Q: The target is a type III secretion system (T3SS) SseB-like protein from Nocardia.

Target sequence: MTHDDHGDDHPAPAEPVLLNLSAPARRSLVADLVRPDGSSPTPVDVDIPDPDLTAFLAGIAHADHGFVARTTSGPRALAVLAGTVAALCGEDIPTALTTPDLPFLKALKPAAIEATRTVLLSIETPNEQAITEALQILDH

Starting minibinder: SRARARRRRERLAFLRKAFKKVFEEYPEDLEEFLAATGVEAPEGGRVVLDDEILEKIREYAFGVSD

In silico complex, binder last:
Amino acid sequence: MTHDDHGDDHPAPAEPVLLNLSAPARRSLVADLVRPDGSSPTPVDVDIPDPDLTAFLAGIAHADHGFVARTTSGPRALAVLAGTVAALCGEDIPTALTTPDLPFLKALKPAAIEATRTVLLSIETPNEQAITEALQILDH
Amino acid sequence: SRARARRRRERLAFLRKAFKKVFEEYPEDLEEFLAATGVEAPEGGRVVLDDEILEKIREYAFGVSD
């Protein structure tokens, strides 16, 4: 039995390689979260009504990929971060969007931080200062 | 319900990757989890993240009950 494999005569790798290049675990919920507008090709606009954002976050928590948010609003940036956490831990997303639980967000352990940042990859904005200032309440 | 259980299972599977990454990279975080929850240390030093352990990590890491 002979196969025609003219174009793929490379030796197979001795071990799986694809996932060995994972980025380091993130230990801060907000570090490197805010990025300039246009940094990614398909950001998700989160300046939309809460019911629509709730539906999106509920779905993304079960996906095999994260998303990049786009907003011009500091309060919305905080809301989407809180809503993403709520989606992952099974808490009420509409409540998280309306009334972000700041002590809860500050108390997240590194495992929860990395899980959250795997889903909410970054927040793109034309107004980085406003977003950064709004998120400063979560510093430390 | 079966649908609700499946969604919970899907969420836990997604979280497994993140939790494993953190504990492999930062063994002290694993030690803190074990000490805080009383979960028995795995044999051979390797953490097996079955669904029960994964749920305990989620409750600990997010600070929630259920």

A: All structures and binding effects here are computed rather than measured.

Q: Would you keep the A61K variant or drop it?

A: Drop it; predicted binding suffers greatly. In binder helix 3, Ala61 makes a backbone hydrogen bond with target Lys109 and rests against Ala111 and Ala112. With lysine, no reliable pose emerges. A long, charged side chain probably cannot fit this close approach.

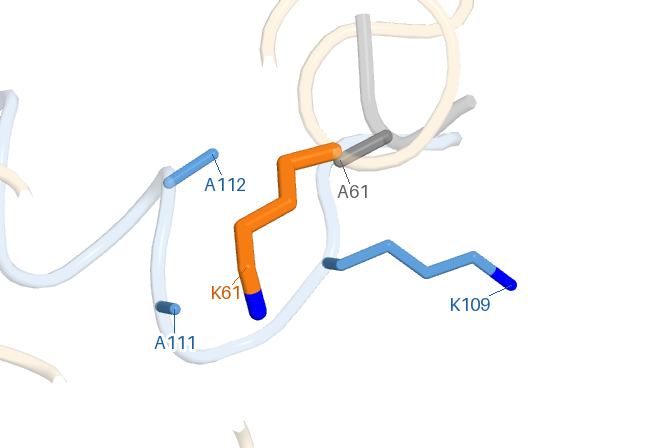
A61K beside target Lys109, Ala111 and Ala112, with the old side chain gray, the new one orange and target residues blue. Here and below, any dashes link polar atoms that lie close in one sampled model; the text follows the consensus of the predictions, so the two can differ.

Q: Is F14Y with F19V favourable or unfavourable for binding?

A: Unfavourable, as predicted. In binder helix 1, Phe14 lies against target residues including Leu88, Thr118 and Val119. Tyrosine keeps these and adds hydrogen bonds to the backbone of Ile60, Ala63 and His65. Binder Val19 only grazes target Ala111, which Phe19 covered. The new bonds may not repay the lost packing, but neither edit is isolated.

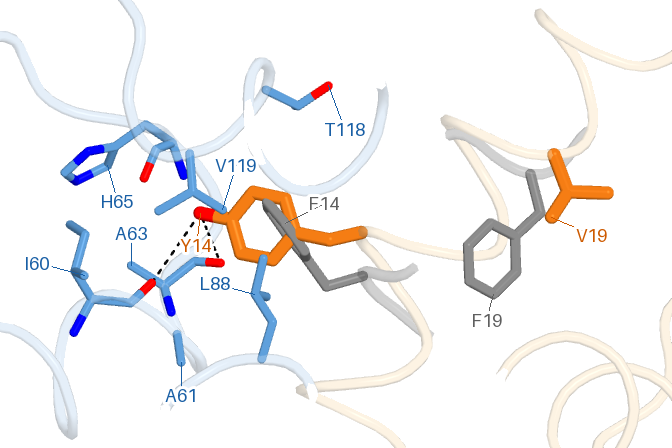
F14Y and F19V with target Ile60, Ala63, His65 and Leu88.

Q: By your best estimate, does Y26L strengthen, weaken or preserve binding?

A: Weakens it greatly, by this estimate. Tyr26, in the binder loop after helix 1, leans on target Arg27, and leucine leaves the binder without a dependable pose. An aromatic ring may suit arginine better than a branched aliphatic group does.

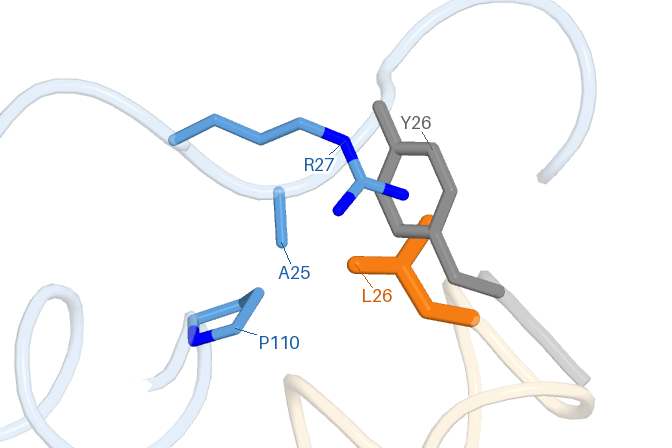
Y26L with target Ala25, Arg27 and Pro110.

Q: What's the effect of Y60G on binding?

A: Strongly negative, in the prediction. Tyr60 in binder helix 3 lies against target Lys109, and the glycine variant has no convincing placement. Glycine removes that packing surface and may also loosen the helix.

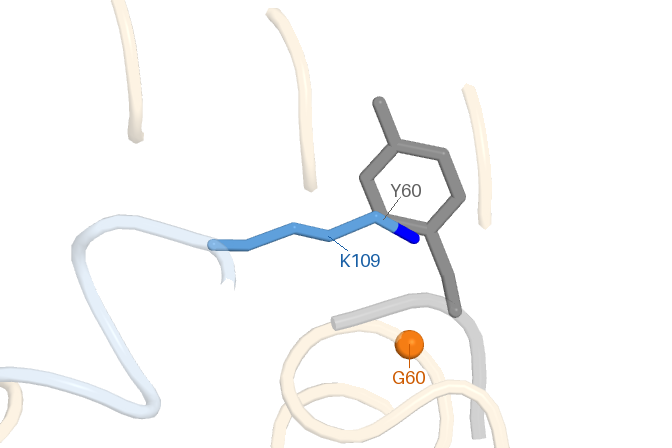
Y60G with target Lys109.

Q: Would F14M with F62V be a gain or a loss?

A: A large predicted loss. Phe62 in binder helix 3 fills a hydrophobic pocket of target Val85, Leu88, Cys89, Phe104, Leu108 and Ala112, while binder Phe14 also touches Leu88. With both rings gone, no clear pose remains. Valine probably underfills the pocket, though methionine could share the blame.

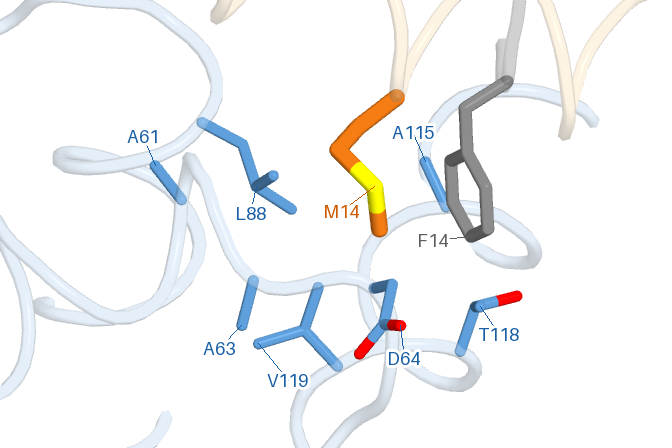
F14M with target Ala63, Leu88, Thr118 and Val119.

Q: Is the E24A variant a stronger binder than the parent sequence?

A: Yes, predicted to be much stronger, so E24A is carried forward. Neither glutamate nor alanine at this helix 1 position touches the target steadily. The pose shifts: binder Arg11 moves from target Leu88 to Gly90, and binder Phe14 trades target Ala63 for Ile60 and Ala61. The benefit seems indirect, perhaps from alanine's preference for helices or the removed charge.

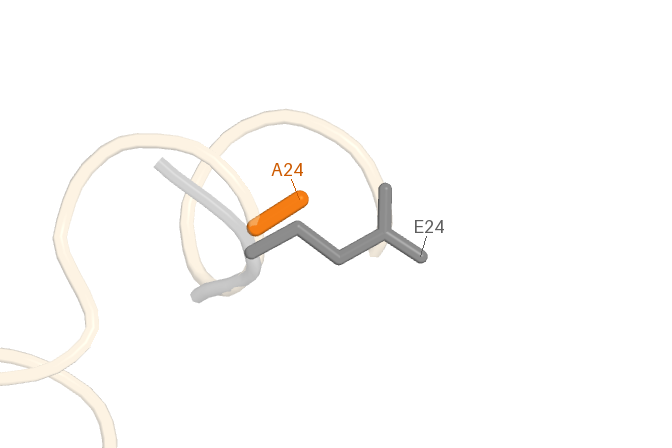
E24A, with the old binder laid onto the new pose and no target residue near enough to draw.

Q: Would you keep Y26L with V64S or drop it?

A: Drop it; computed binding falls sharply. Binder Tyr26 now touches target Arg27 and Glu114, hydrogen-bonding to the latter. Val64, in the binder's tail, meets target Cys89, Glu91 and Phe104. The variant finds no reliable pose. Y26L was already damaging alone, so the effect of a polar serine here is unclear.

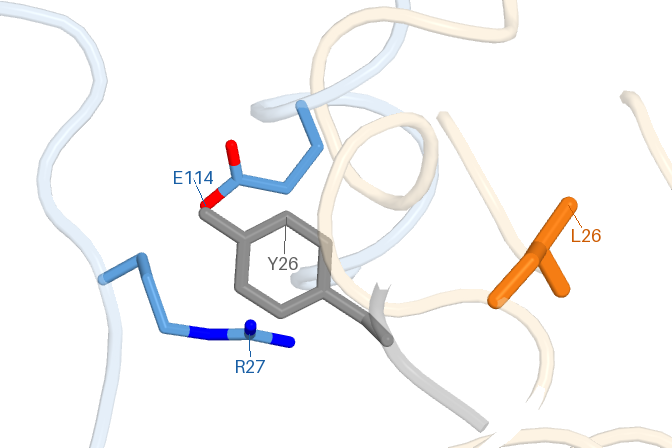
Y26L laid onto the earlier pose, with target Arg27 and Glu114.

Q: State whether A18T with V64L is favourable or unfavourable.

A: Unfavourable, by prediction. Thr18 in binder helix 1 touches target Ala115 as alanine did, and binder Leu64 keeps valine's partners, target Cys89, Glu91 and Phe104. These contacts don't explain the decline, although threonine's poorer fit to helices could contribute.

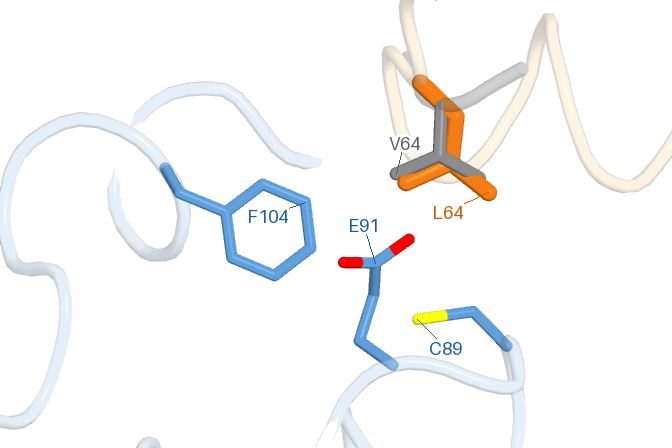
V64L with target Cys89, Glu91 and Phe104.

Q: Would you estimate that F14I strengthens, weakens or preserves binding?

A: Weakens it greatly, by this estimate. Binder Phe14 spans target Ile60, Ala61, Ala87, Leu88 and Val119, whereas isoleucine reaches only Thr118. Binder Lys17 also loses its hydrogen bond to the backbone of target Ala61. In this parent sequence, the smaller side chain appears to seat helix 1 less well.

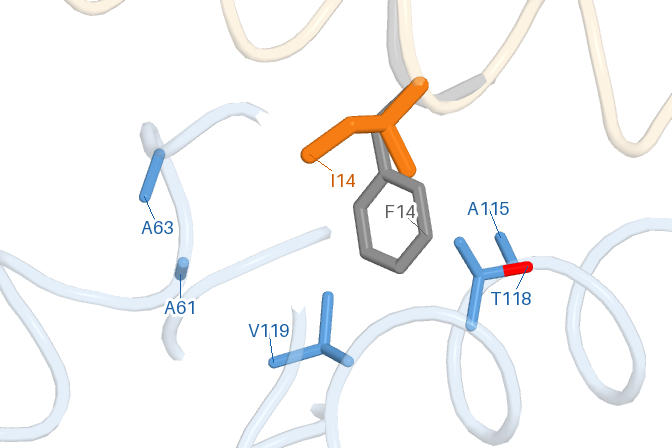
F14I with target Ala115, Thr118 and Val119, the old binder laid onto the new pose.

Q: What's the effect of R11L with F62W?

A: Strongly negative, as modelled. Arg11 in binder helix 1 rests on target Gly90, and binder Phe62 occupies the pocket around target Leu88 and Phe104. No trustworthy pose survives the pair. Tryptophan may crowd the pocket, or leucine may lack arginine's reach; this trial cannot separate them.

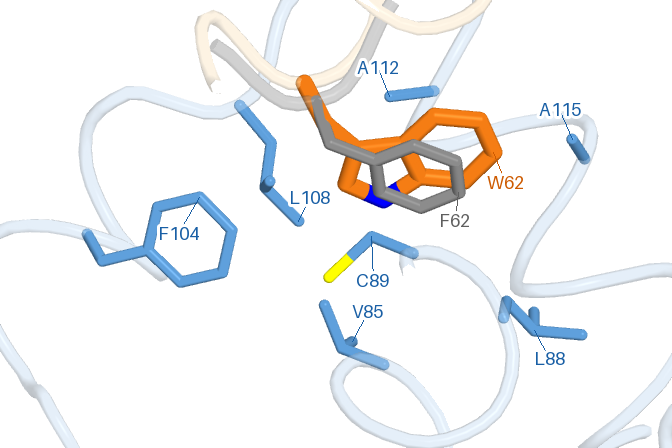
F62W with target Val85, Leu88, Phe104 and Leu108.

Q: Would F19W with Y26I be a gain or a loss?

A: A large loss is predicted. Phe19 in binder helix 1 covers target Ala111 and Ala115, while binder Tyr26 engages target Arg27 and Glu114. The variant has no settled placement. Tryptophan may be too bulky against those alanines, and isoleucine lacks tyrosine's ring and hydroxyl.

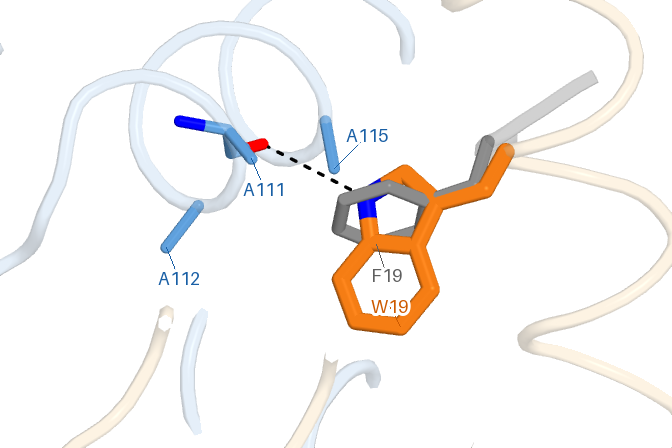
F19W with target Ala111, Ala112 and Ala115.

Q: Is F14M with F62W a stronger binder than the parent sequence?

A: No, it is predicted to be weaker. Binder Met14 keeps phenylalanine's partners except target Val119. Binder Trp62 gains target Ala115 but loses Val85 and Leu108, suggesting that the larger ring sits less deeply. The salt bridge from binder Arg58 to target Glu91 also disappears. Either edit could be responsible.

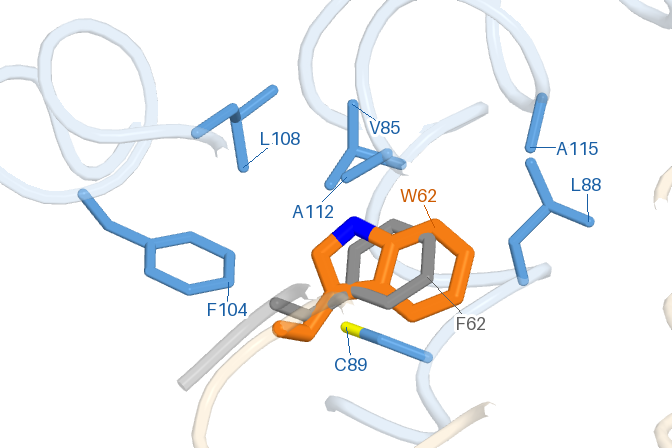
F62W with target Val85, Phe104, Leu108 and Ala115.

Q: Would you keep Y26I with R58Y or drop it?

A: Drop it; expected binding suffers badly. Arg58 in binder helix 3 hydrogen-bonds to the backbone of target Cys89 and pairs with Glu91, whereas tyrosine makes no lasting contact. Binder Ile26 still touches target Glu114 but loses the hydrogen bond and Arg27. The pose shifts, plausibly because polar anchors vanish at both sites.

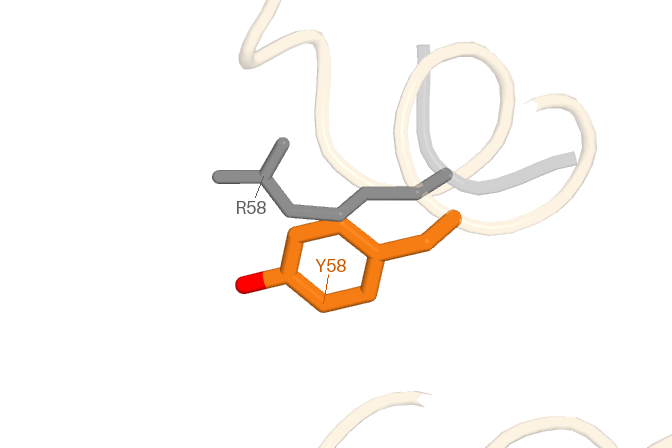
R58Y, with the old binder laid onto the new pose and no target residue near enough to draw.

Q: Is K17F with Y60Q favourable or unfavourable?

A: Very unfavourable, by prediction. Lys17 in binder helix 1 donates hydrogen bonds to the backbone of target Ala61 and Ala63, which a phenyl ring cannot do. Glutamine removes binder Tyr60's ring from target Lys109. No credible pose results, and either loss might account for that.

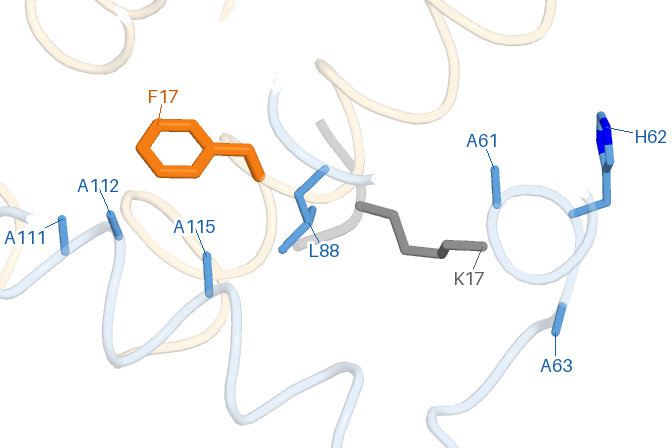
K17F laid onto the earlier pose, with target Ala61, His62 and Ala63.

Q: What is your best estimate for V22L with A61L: does it strengthen, weaken or preserve binding?

A: Weakens it greatly, by this estimate. Val22 in binder helix 1 sits against target Ala111, Glu114 and Ala115, and binder Ala61 against target Ala112 and the Lys109 backbone. With both enlarged, the pose is uncertain. Crowding at position 61 would fit the lysine result, though Leu22 may contribute.

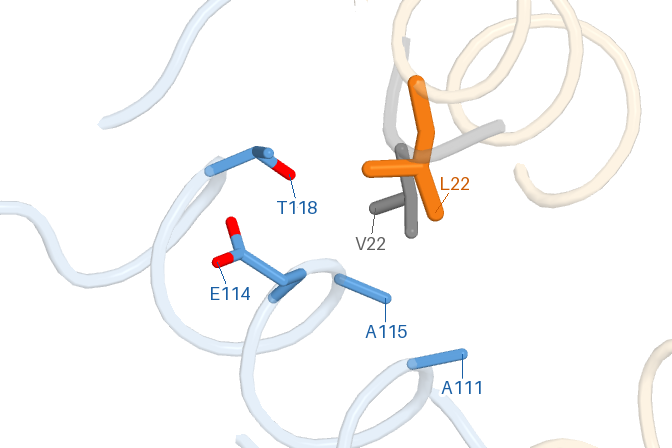
V22L with target Ala111, Glu114, Ala115 and Thr118.

Q: What's the effect of L15Y with Y26F?

A: Strongly negative, as computed. In binder helix 1, Tyr15 keeps leucine's contact with target Leu88 and adds a hydrogen bond to its backbone. Binder Phe26, lacking the hydroxyl, leaves target Arg27 and Glu114 for Arg26. Binder Phe14 also loses target Ile60 and Ala61. A ring alone may not suffice at position 26, or Tyr15 may displace the helix.

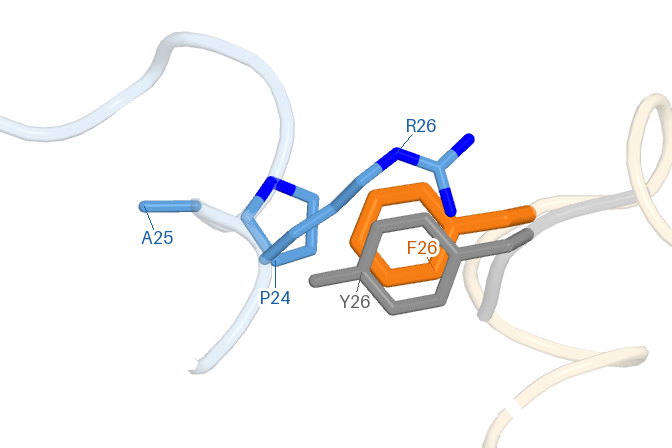
Y26F with target Pro24, Ala25 and Arg26, the old binder laid onto the new pose.

Q: Would A18L be a gain or a loss?

A: Neither one; predicted binding is about the same, and the parent sequence stays. Binder Leu18 extends alanine's contact with target Ala115 to Leu88, Thr118 and Val119. However, binder Lys17 loses its hydrogen bonds to the target backbone, which may cancel the added packing.

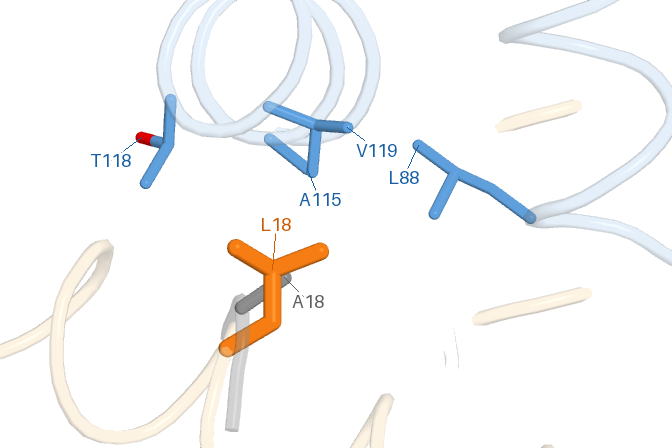
A18L with target Leu88, Ala115, Thr118 and Val119.

Q: Is F14I with D29L a stronger binder than the parent sequence?

A: Yes, predicted to be stronger, and both edits are kept. In binder helix 2, Asp29 touched target Ala111 and formed a salt bridge with Arg27. Leucine gives up that bridge but nestles against Ala25, Pro110, Ala111 and Glu114. Binder Ile14 meets target Ala61, His62 and Leu88, a narrower patch than phenylalanine's. Since F14I alone was a large predicted loss, leucine's nonpolar packing probably drives the gain, though D29L is untested by itself.

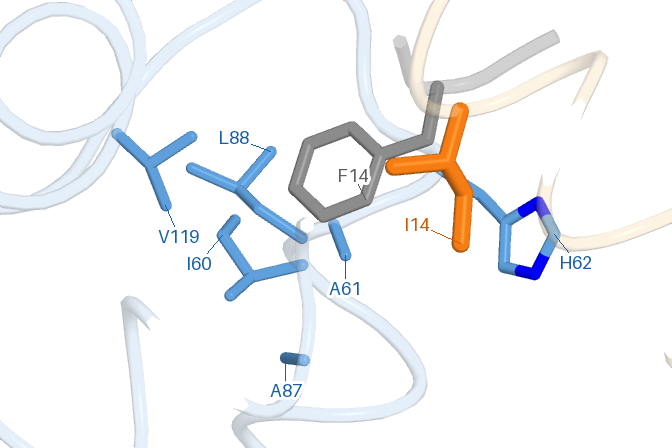
F14I with target Ala61, His62 and Leu88.

Q: Which design is best overall?

A: The one carrying F14I, E24A and D29L, predicted to bind far better than the start, with a confidently modelled interface.

Final sequence: SRARARRRRERLAILRKAFKKVFAEYPELLEEFLAATGVEAPEGGRVVLDDEILEKIREYAFGVSD

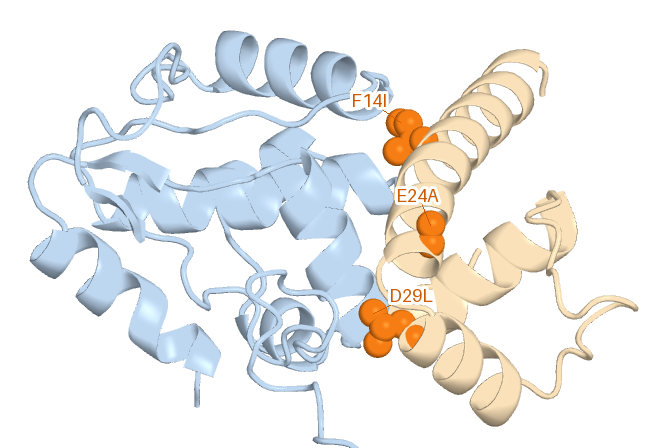
The final complex, with the target pale blue, the binder pale orange and side chains that differ from the start as orange spheres.

Q: What does this target want from a binder?

A: The predictions favour a hydrophobic centre with polar anchors around it. In binder helix 3, they favour Phe62 in the pocket around target Leu88 and Phe104, a small Ala61 beside the target's Lys109 backbone, and Tyr60 against its side chain. Binder Arg58 supplies the positive charge for target Glu91.

Elsewhere, they favour binder Phe19 and Val22 along target Ala115, Tyr26 by target Glu114, and nonpolar Leu29 against target Pro110 and Ala111. Binder position 14 suits a hydrophobic residue facing target Leu88, with isoleucine succeeding only alongside Leu29. Alanine is preferred to glutamate at binder position 24, despite making no steady contact.

They argue against enlarging binder Ala61 or replacing Tyr26 or Tyr60, and, on evidence from paired edits only, against resizing Phe62 or removing Arg58. Added contacts need not improve predicted binding when existing ones are lost in exchange.